The target was the NMCC_0638 family (lipo)protein from Cardiobacterium hominis.

Target sequence: MRKTLLPLLAILIGHNALAAHDADKQAEDFTNLYTNTCIEHLADLDQLREKLKDLQTLPADKAALFLAKEKGTAWIVPHPQGPFIIALMDNKDFCAVFAHRADAAQVEKQYLDAMNRAPKEFTVVKSEDETETVDGSESHKLSYQWQLPDNPRKPTFILTTSTDPKAGLQAYIIIATVTDEE

Starting minibinder sequence: MIESFEELEEAVEEAIERAYEESGDEELYERLIDLLFRLIISGPGFRQYRRFLRRLRRRRRRRR

In silico complex, binder last:
Amino acid sequence: MRKTLLPLLAILIGHNALAAHDADKQAEDFTNLYTNTCIEHLADLDQLREKLKDLQTLPADKAALFLAKEKGTAWIVPHPQGPFIIALMDNKDFCAVFAHRADAAQVEKQYLDAMNRAPKEFTVVKSEDETETVDGSESHKLSYQWQLPDNPRKPTFILTTSTDPKAGLQAYIIIATVTDEE
Amino acid sequence: MIESFEELEEAVEEAIERAYEESGDEELYERLIDLLFRLIISGPGFRQYRRFLRRLRRRRRRRR
């Protein structure tokens, strides 16, 4: 009885553990990065700037490409399979994380899990789910908001993924506060 | 010997991983990172990101 149950549980656990060994480390580290930077410090991005101060920054001309005309900083986060980029705008509730390569399906699954772990007082609302093609390259955009009653300020989390290895960015997330227009 | 974009990217990624794992050769790592940066900004994914930024900026200007 006990020995029969133990072999069955071991087989099921071992099978699931072997399947989990195919997990994309880049996707996992991308998700951990934006969670532990952008999300954790969204209410006080100056704390995040202090946390990032010792990382290499992009030179101003390269950082401007990620910031367009906004003032801000972009950092390089080392990784064995290619670095991530973090971009913050000065005086804006804007935080973005970029990955050159990451498994799109795993990034999306982990993003959905992260969105549903909002603090309990928030309502989690899906606000976008679109496919877009640029120069023959397809991407998928998912957007979620965390909403409080009677608060027009809504943290918004916009994930874009691509399965196209030629995309240059297979994953990036933009985390910003959107304010309702009145 | 690099006959496709995928082969170029794989070669660059393998070289980055090797430089990261085998050395404190920061100069080689920095050069490989710069090459990877150029691949990022030339791709359609970055163009899509820039289009989004332009839309966001226009919304703010309209409100003023």

All structures and binding effects described here are computed estimates that await experimental confirmation.

In trial 1, with the binder substitutions F5->Y, G45->V, L53->K and R57->Q, predicted binding dropped, and the starting sequence remained the working design. Binder G45 had made a backbone hydrogen bond with target A167, L53 had rested on target F94, and R57 had paired with target E70. The variant could not be placed reliably. A charge beside the F94 ring may have been unfavorable, but no substitution was tested alone.

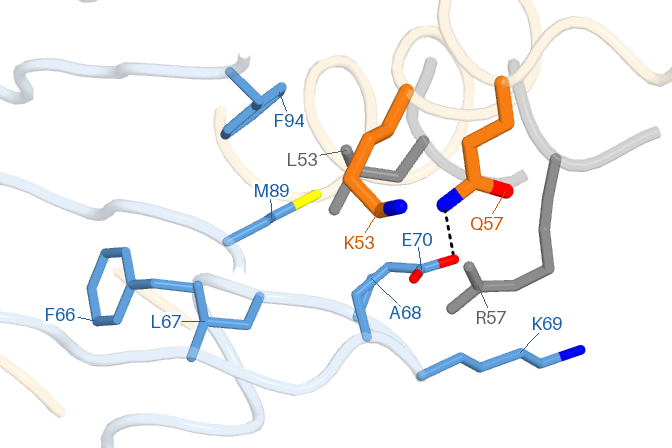
Binder L53->K and R57->Q near target K69, E70 and F94, with old side chains in gray, new ones in orange and target residues in blue. Throughout, dashed lines are the polar contacts of just the one model drawn; the text follows the consensus of the predictions, so the two can differ.

In trial 2, the binder carrying L36->F, R38->D, G43->S and L53->M was predicted to bind more strongly and became the working design. Binder D38 formed a salt bridge with target K62, whose positive charge suits aspartate better than arginine. S43 hydrogen-bonded to the target A167 backbone, M53 reached target A68 as well as F94, and F36 stayed on target P83 and H100. Any of these could have contributed.

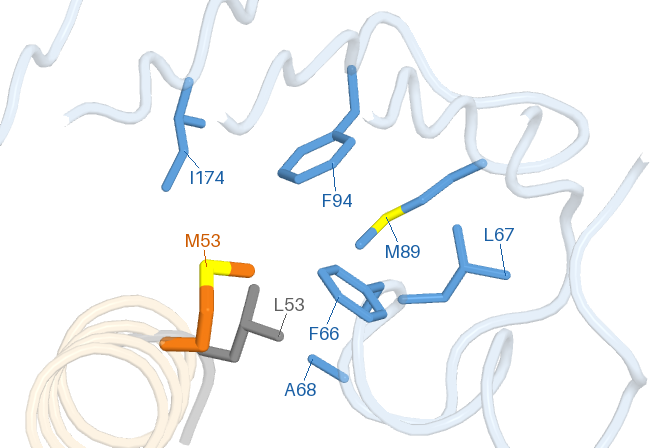
Binder L53->M beside target A68, M89 and F94.

Trial 3, F46->R with F52->L, left predicted affinity greatly diminished versus the working design and was discarded. Binder F46 had lain against target L65, F66 and L169, and F52 against target K141, I158 and I174. No dependable complex emerged, although placing charged arginine on a nonpolar patch seemed the more disruptive change.

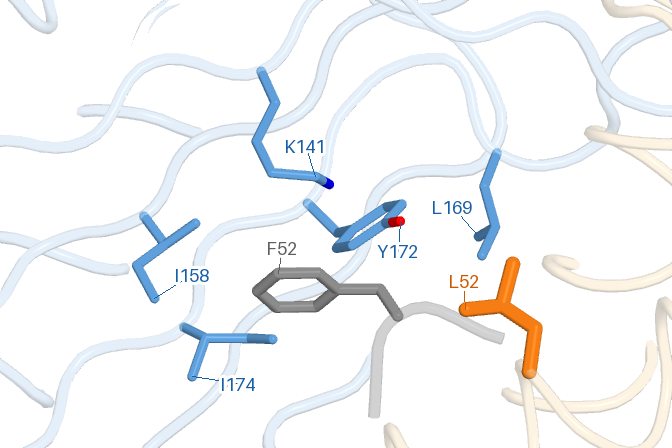
Binder F52->L, laid onto the earlier design's pose, near target K141, I158 and I174.

For E9->Q, R61->L and R62->G in trial 4, modelled binding was higher, and all three were carried forward. Binder Q9 still touched target H100 but lacked the glutamate's hydrogen bond. Positions 61 and 62, in the binder's tail, made no lasting contact before or after. Packing grew elsewhere, including binder F36 on target G82, but the substituted residues' own contacts did not explain the gain.

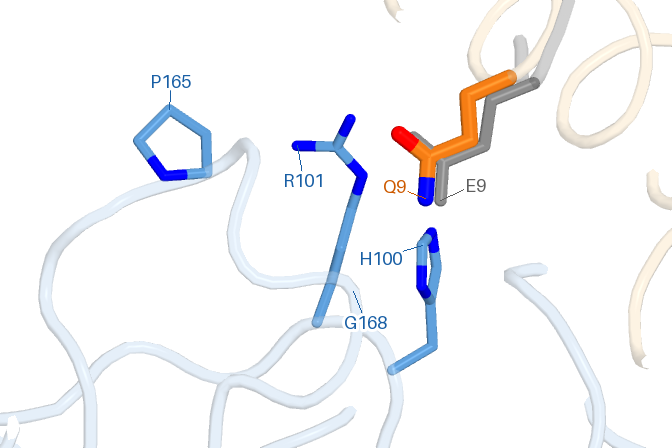
Binder E9->Q beside target H100 and R101.

Given F37->I and R64->K in trial 5, predicted binding stayed about level, and the working design was kept. In the binder's second helix, F37 had spanned target L58, K62, F66, I76, P83 and I85, whereas isoleucine reached only L58 and I85. Binder K64 newly touched target K92. The ring appeared dispensable when a smaller nonpolar group took its place.

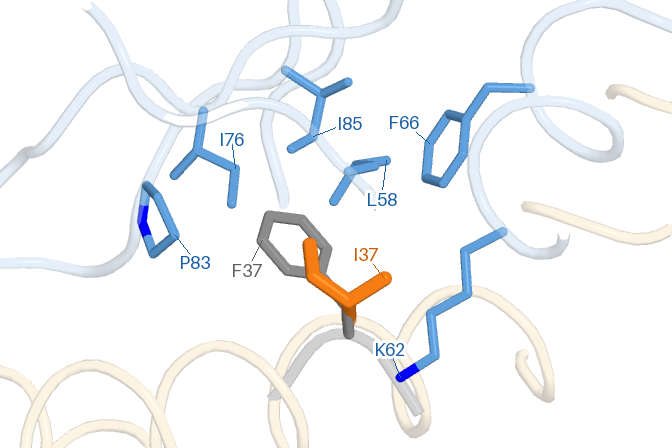
Binder F37->I among target L58, F66, I76 and I85.

With E26->I, D34->W, S43->D and Q48->H, the trial 6 binder was expected to bind far less strongly and was set aside. Binder D34 had formed a salt bridge with target K62, which tryptophan cannot do. S43 had bonded to the target A167 backbone, and Q48 had leaned on target V134. Without a reliable model of the complex, the loss could not be traced to one substitution.

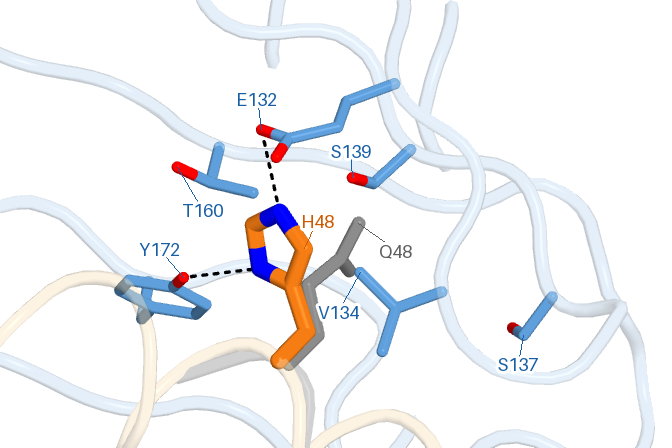
Binder Q48->H near target E132, V134 and S139.

In trial 7, E6->Q, F46->Y and Y49->W diminished computed affinity and were not retained. Binder Q6 lost the salt bridge to target K166. In the binder's third helix, Y46 no longer packed against target F66, and W49 lost the tyrosine's hydrogen bond to the F66 backbone. Both bonded to the target L65 backbone instead, so aromatic character alone may not have satisfied this site.

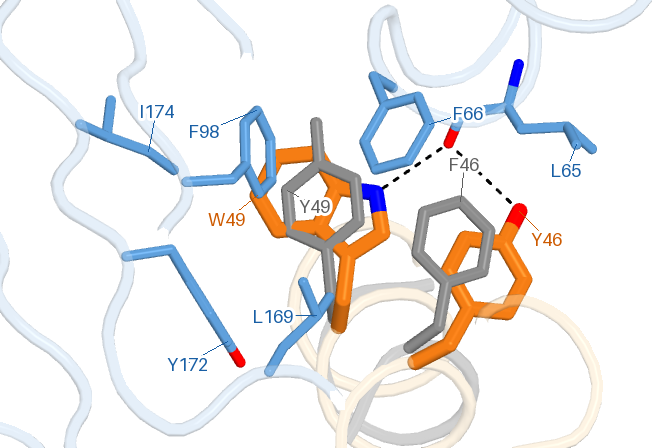
Binder Y49->W and F46->Y against target L65, F66, F98 and Y172.

For E13->Q and F37->I in trial 8, predicted binding was roughly steady, leaving the working design unchanged. Binder E13 had hydrogen-bonded to target H100 and paired with target R101, while Q13 bonded to the target Q81 backbone. I37 again touched only target L58 and I85. The salt bridge to R101 therefore seemed replaceable.

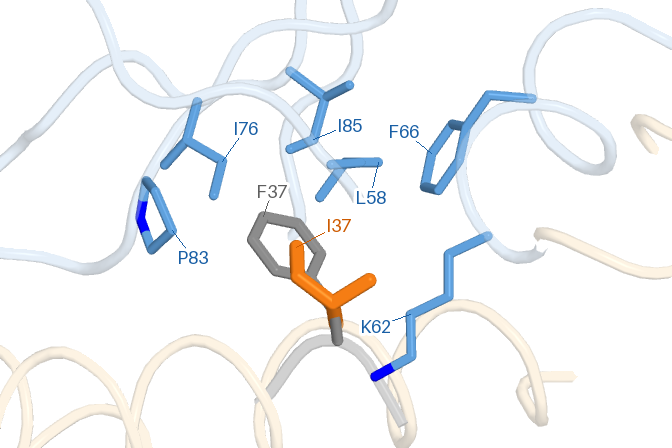
Binder F37->I near target L58, K62, P83 and I85.

Modelled binding in trial 9, given G45->M, R47->K, F52->N and R60->M, stayed about level, and none was adopted. Binder M45 kept the backbone bond to target A167 and extended toward target T160, L169 and Y172. K47 preserved the salt bridge to target D135, and M60 settled against target M89 and F94. However, N52 gave up packing on target I158 and I174, and the binder shifted, so gains and losses may have cancelled.

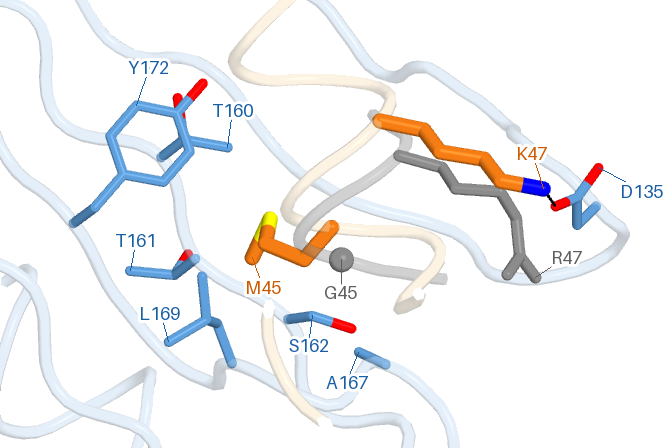
Binder G45->M and R47->K near target D135, T160, A167 and Y172.

Carrying Y20->W, D25->H and I40->E, the trial 10 binder was predicted to bind about as strongly, and the working design stood. Binder W20 covered target P78, H79 and P80 as tyrosine had, and H25 made no stable contact. E40 exchanged packing on target H100, G168 and L169 for a hydrogen bond to H100, a polar partner that may have made the charge tolerable.

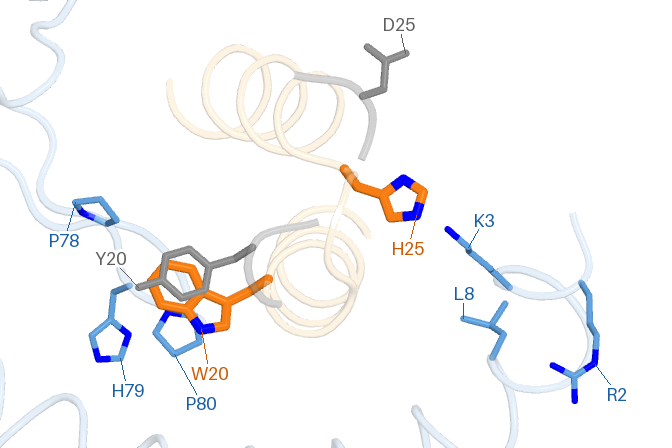
Binder Y20->W and D25->H with target P78, H79 and P80.

In trial 11, Y20->Q, F37->P and R59->G improved predicted affinity and gave a new working design. Binder Q20 hydrogen-bonded to the target P80 backbone, P37 sat on target L58, I76 and I85, and position 59 remained without a steady partner. The binder shifted, bringing its I16 onto target Q81 and G82. Proline often bends a helix and may have helped reseat this one, although its effect was not isolated.

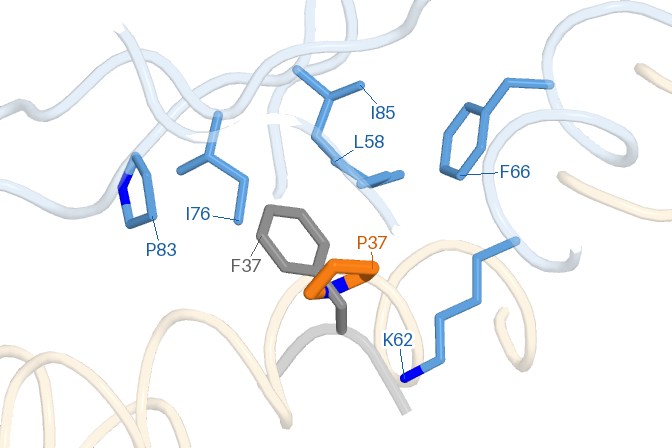
Binder F37->P among target L58, I76 and I85.

For I33->M and F52->T in trial 12, computed binding was higher, and both entered the working design. Binder M33 left target Q56, kept I76 and added P78 and P83, a nonpolar surface suited to a long, flexible side chain. T52 only grazed the target where phenylalanine had packed on I158 and I174. Binder G45 also regained its backbone bond to target A167, so the benefit may have involved the overall fit.

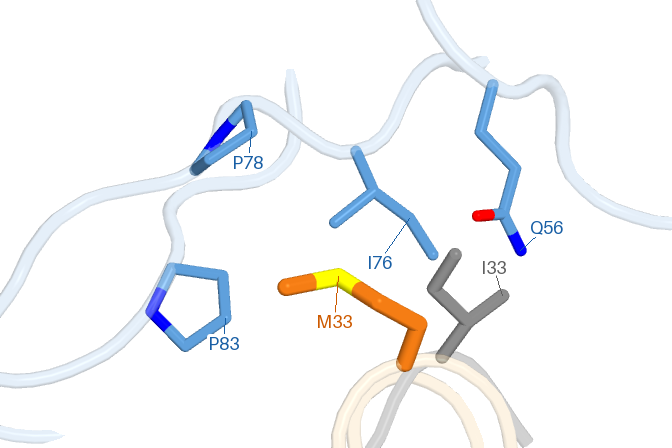
Binder I33->M beside target Q56, I76, P78 and P83.

Given Q9->F, Q48->L and G62->L in trial 13, predicted binding dropped sharply, and the variant was rejected. Binder F9 lost the glutamine's contacts with target H100 and the P165 backbone. L48 still touched target V134 but could not hydrogen-bond to target E132 and S139. L62 traded backbone bonds with target D93 and T177 for packing on M89 and F94. Added hydrophobic surface apparently did not compensate for the lost hydrogen bonds.

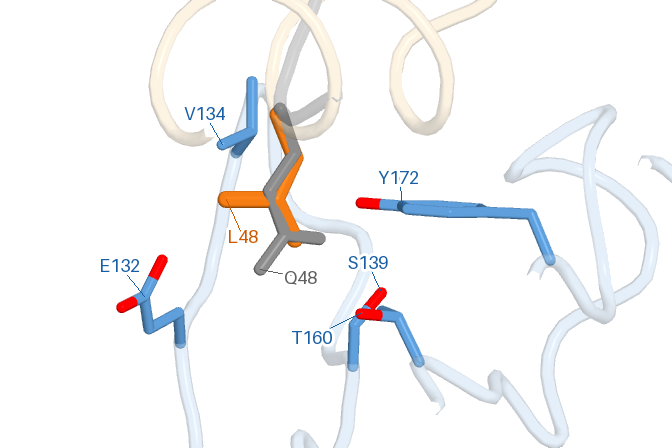
Binder Q48->L near target E132, V134 and S139.

With R57->Q, L61->A and R64->V, the trial 14 binder was expected to bind about as strongly and did not replace the working design. Binder Q57 hydrogen-bonded to target A68 and E70, A61 lost contact with target A176 and V178, and V64 touched target F94 instead of pairing with D93. The backbone bonds of binder G62 also disappeared, suggesting that the tail's contacts were minor or interchangeable.

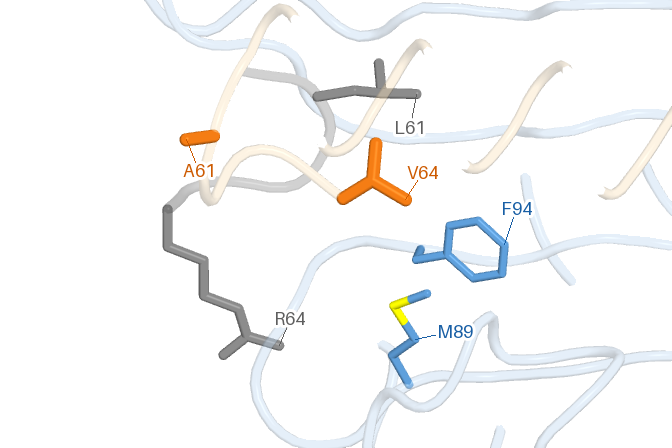
Binder R64->V and L61->A near target M89 and F94, with the old binder laid onto the new pose.

In trial 15, E22->D and E30->Q roughly retained the predicted affinity of the working design, which was kept. Binder position 22 had no steady partner with either acid. Q30 gained a hydrogen bond to target Q56, perhaps worth little because both amides can bond to water instead.

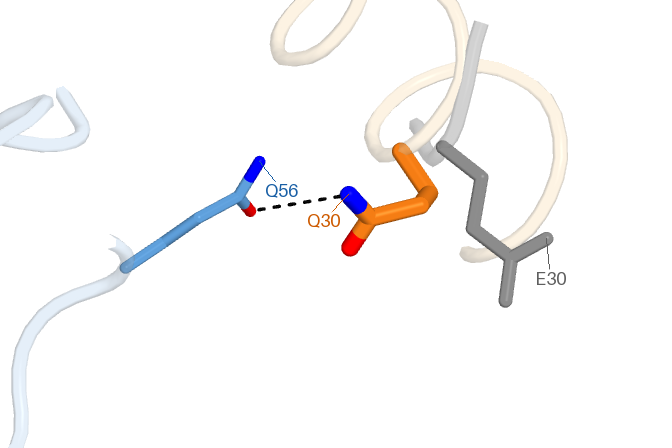
Binder E30->Q beside target Q56.

For F5->L, F46->Q and L61->Y in trial 16, modelled binding was far lower, and none was kept. Binder L5 lost the ring's contacts with target K166 and G168, while Y61 spread over target M89, K92, F94 and A176. Q46 bonded to the target L65 backbone but no longer covered L65, F66 and L169. Together with trials 3 and 7, this suggested that the patch preferred a wholly nonpolar side chain.

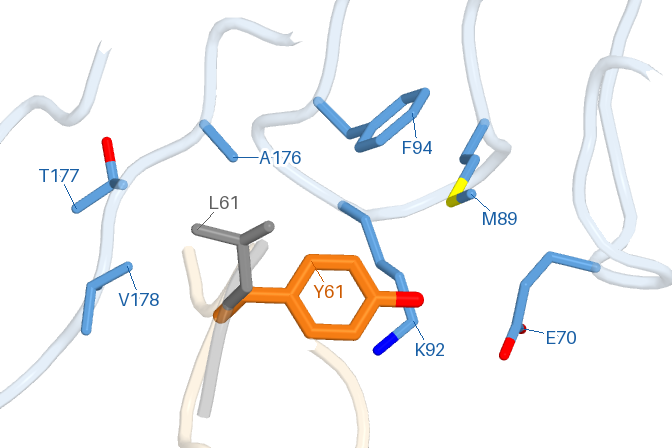
Binder L61->Y among target M89, K92, F94 and A176.

Predicted binding in trial 17, given Q20->H, P37->D, Y49->R and R51->K, fell steeply, so the working design remained. Binder P37 had faced target L58, I76 and I85, and Y49 had nestled among target F66, F98, Y172 and I174. The variant's placement was uncertain, but putting charges into both hydrophobic sites was a plausible cause.

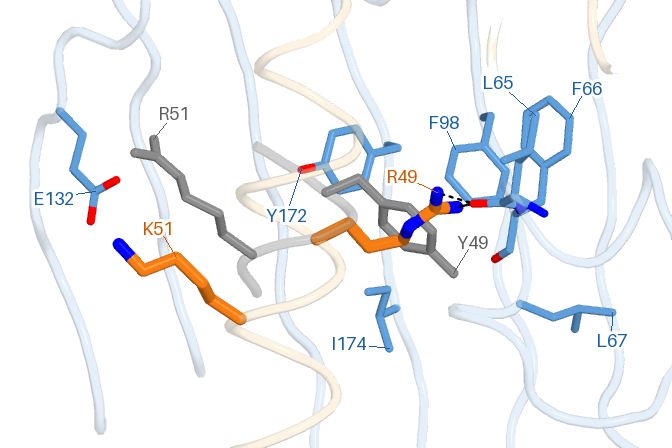
Binder Y49->R and R51->K near target F66, F98, E132 and Y172.

With Q20->E, L39->S and Y49->W, the trial 18 binder was predicted to bind far less strongly and was discarded. Binder Q20 had bonded to the target P80 backbone, a hydrogen bond that charged glutamate cannot donate, and L39 had rested on target H100. No trustworthy arrangement was found. Tryptophan at binder position 49 had also accompanied the loss in trial 7, though it was never tested alone.

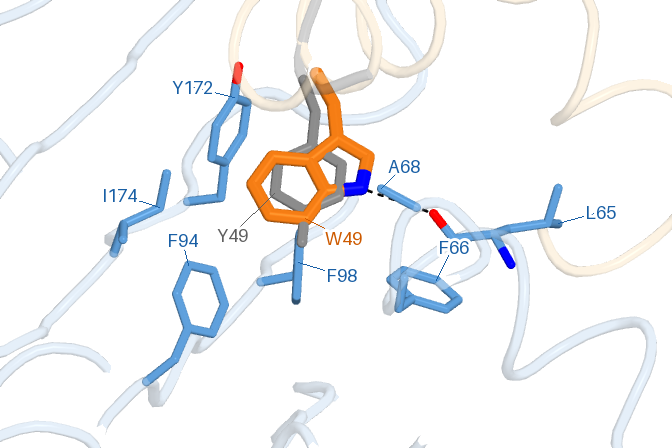
Binder Y49->W among target F66, F98, Y172 and I174.

The best design overall came from trial 12 and combined the substitutions of trials 2, 4, 11 and 12. It was predicted to bind far better than the starting design, with a confidently modelled interface.

Final sequence: MIESFEELQEAVEEAIERAQEESGDEELYERLMDLFPDLIISSPGFRQYRRTMRRLRRGRLGRR

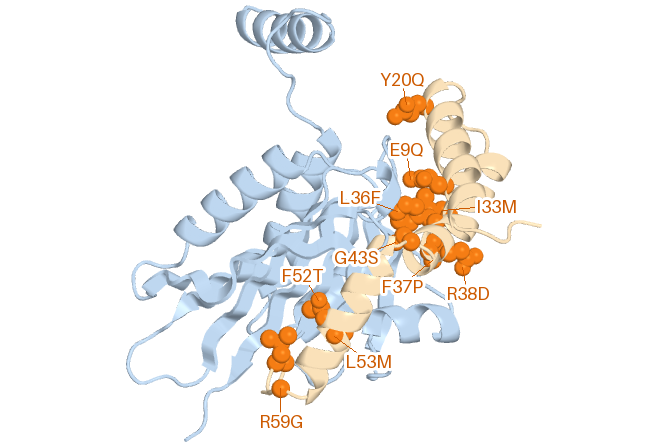
The final complex, with the target in pale blue, the binder in pale orange and side chains that differ from the start as orange spheres.

Because substitutions always came in groups, preferences at single positions were inferred. The predictions favored an aromatic core on the binder's third helix, with F46 covering target L65, F66 and L169, and Y49 lying among target F66, F98, Y172 and I174 while bonding to the F66 backbone. Every variant that replaced either residue fared worse, even with another aromatic. The same held for binder Q48, which hydrogen-bonded to target E132 and S139.

On the second helix, the predictions favored nonpolar side chains, with binder M33, F36 and a compact P37 over target L58, I76, P83 and I85, plus acidic D38 facing target K62. Around these, the best design paired binder Q9, Q20 and the G45 backbone with the target backbone at P165, P80 and A167, respectively, and set binder R47 against target D135 and M53 against target F94. Large rings were unnecessary at binder positions 37 and 52, and the tail tolerated several changes. The predictions argued against charges at binder positions 37, 46, 49 and 53, and against replacing the hydrogen-bonding glutamines at 9 and 48 with hydrophobic residues. An added contact did not always improve predicted binding.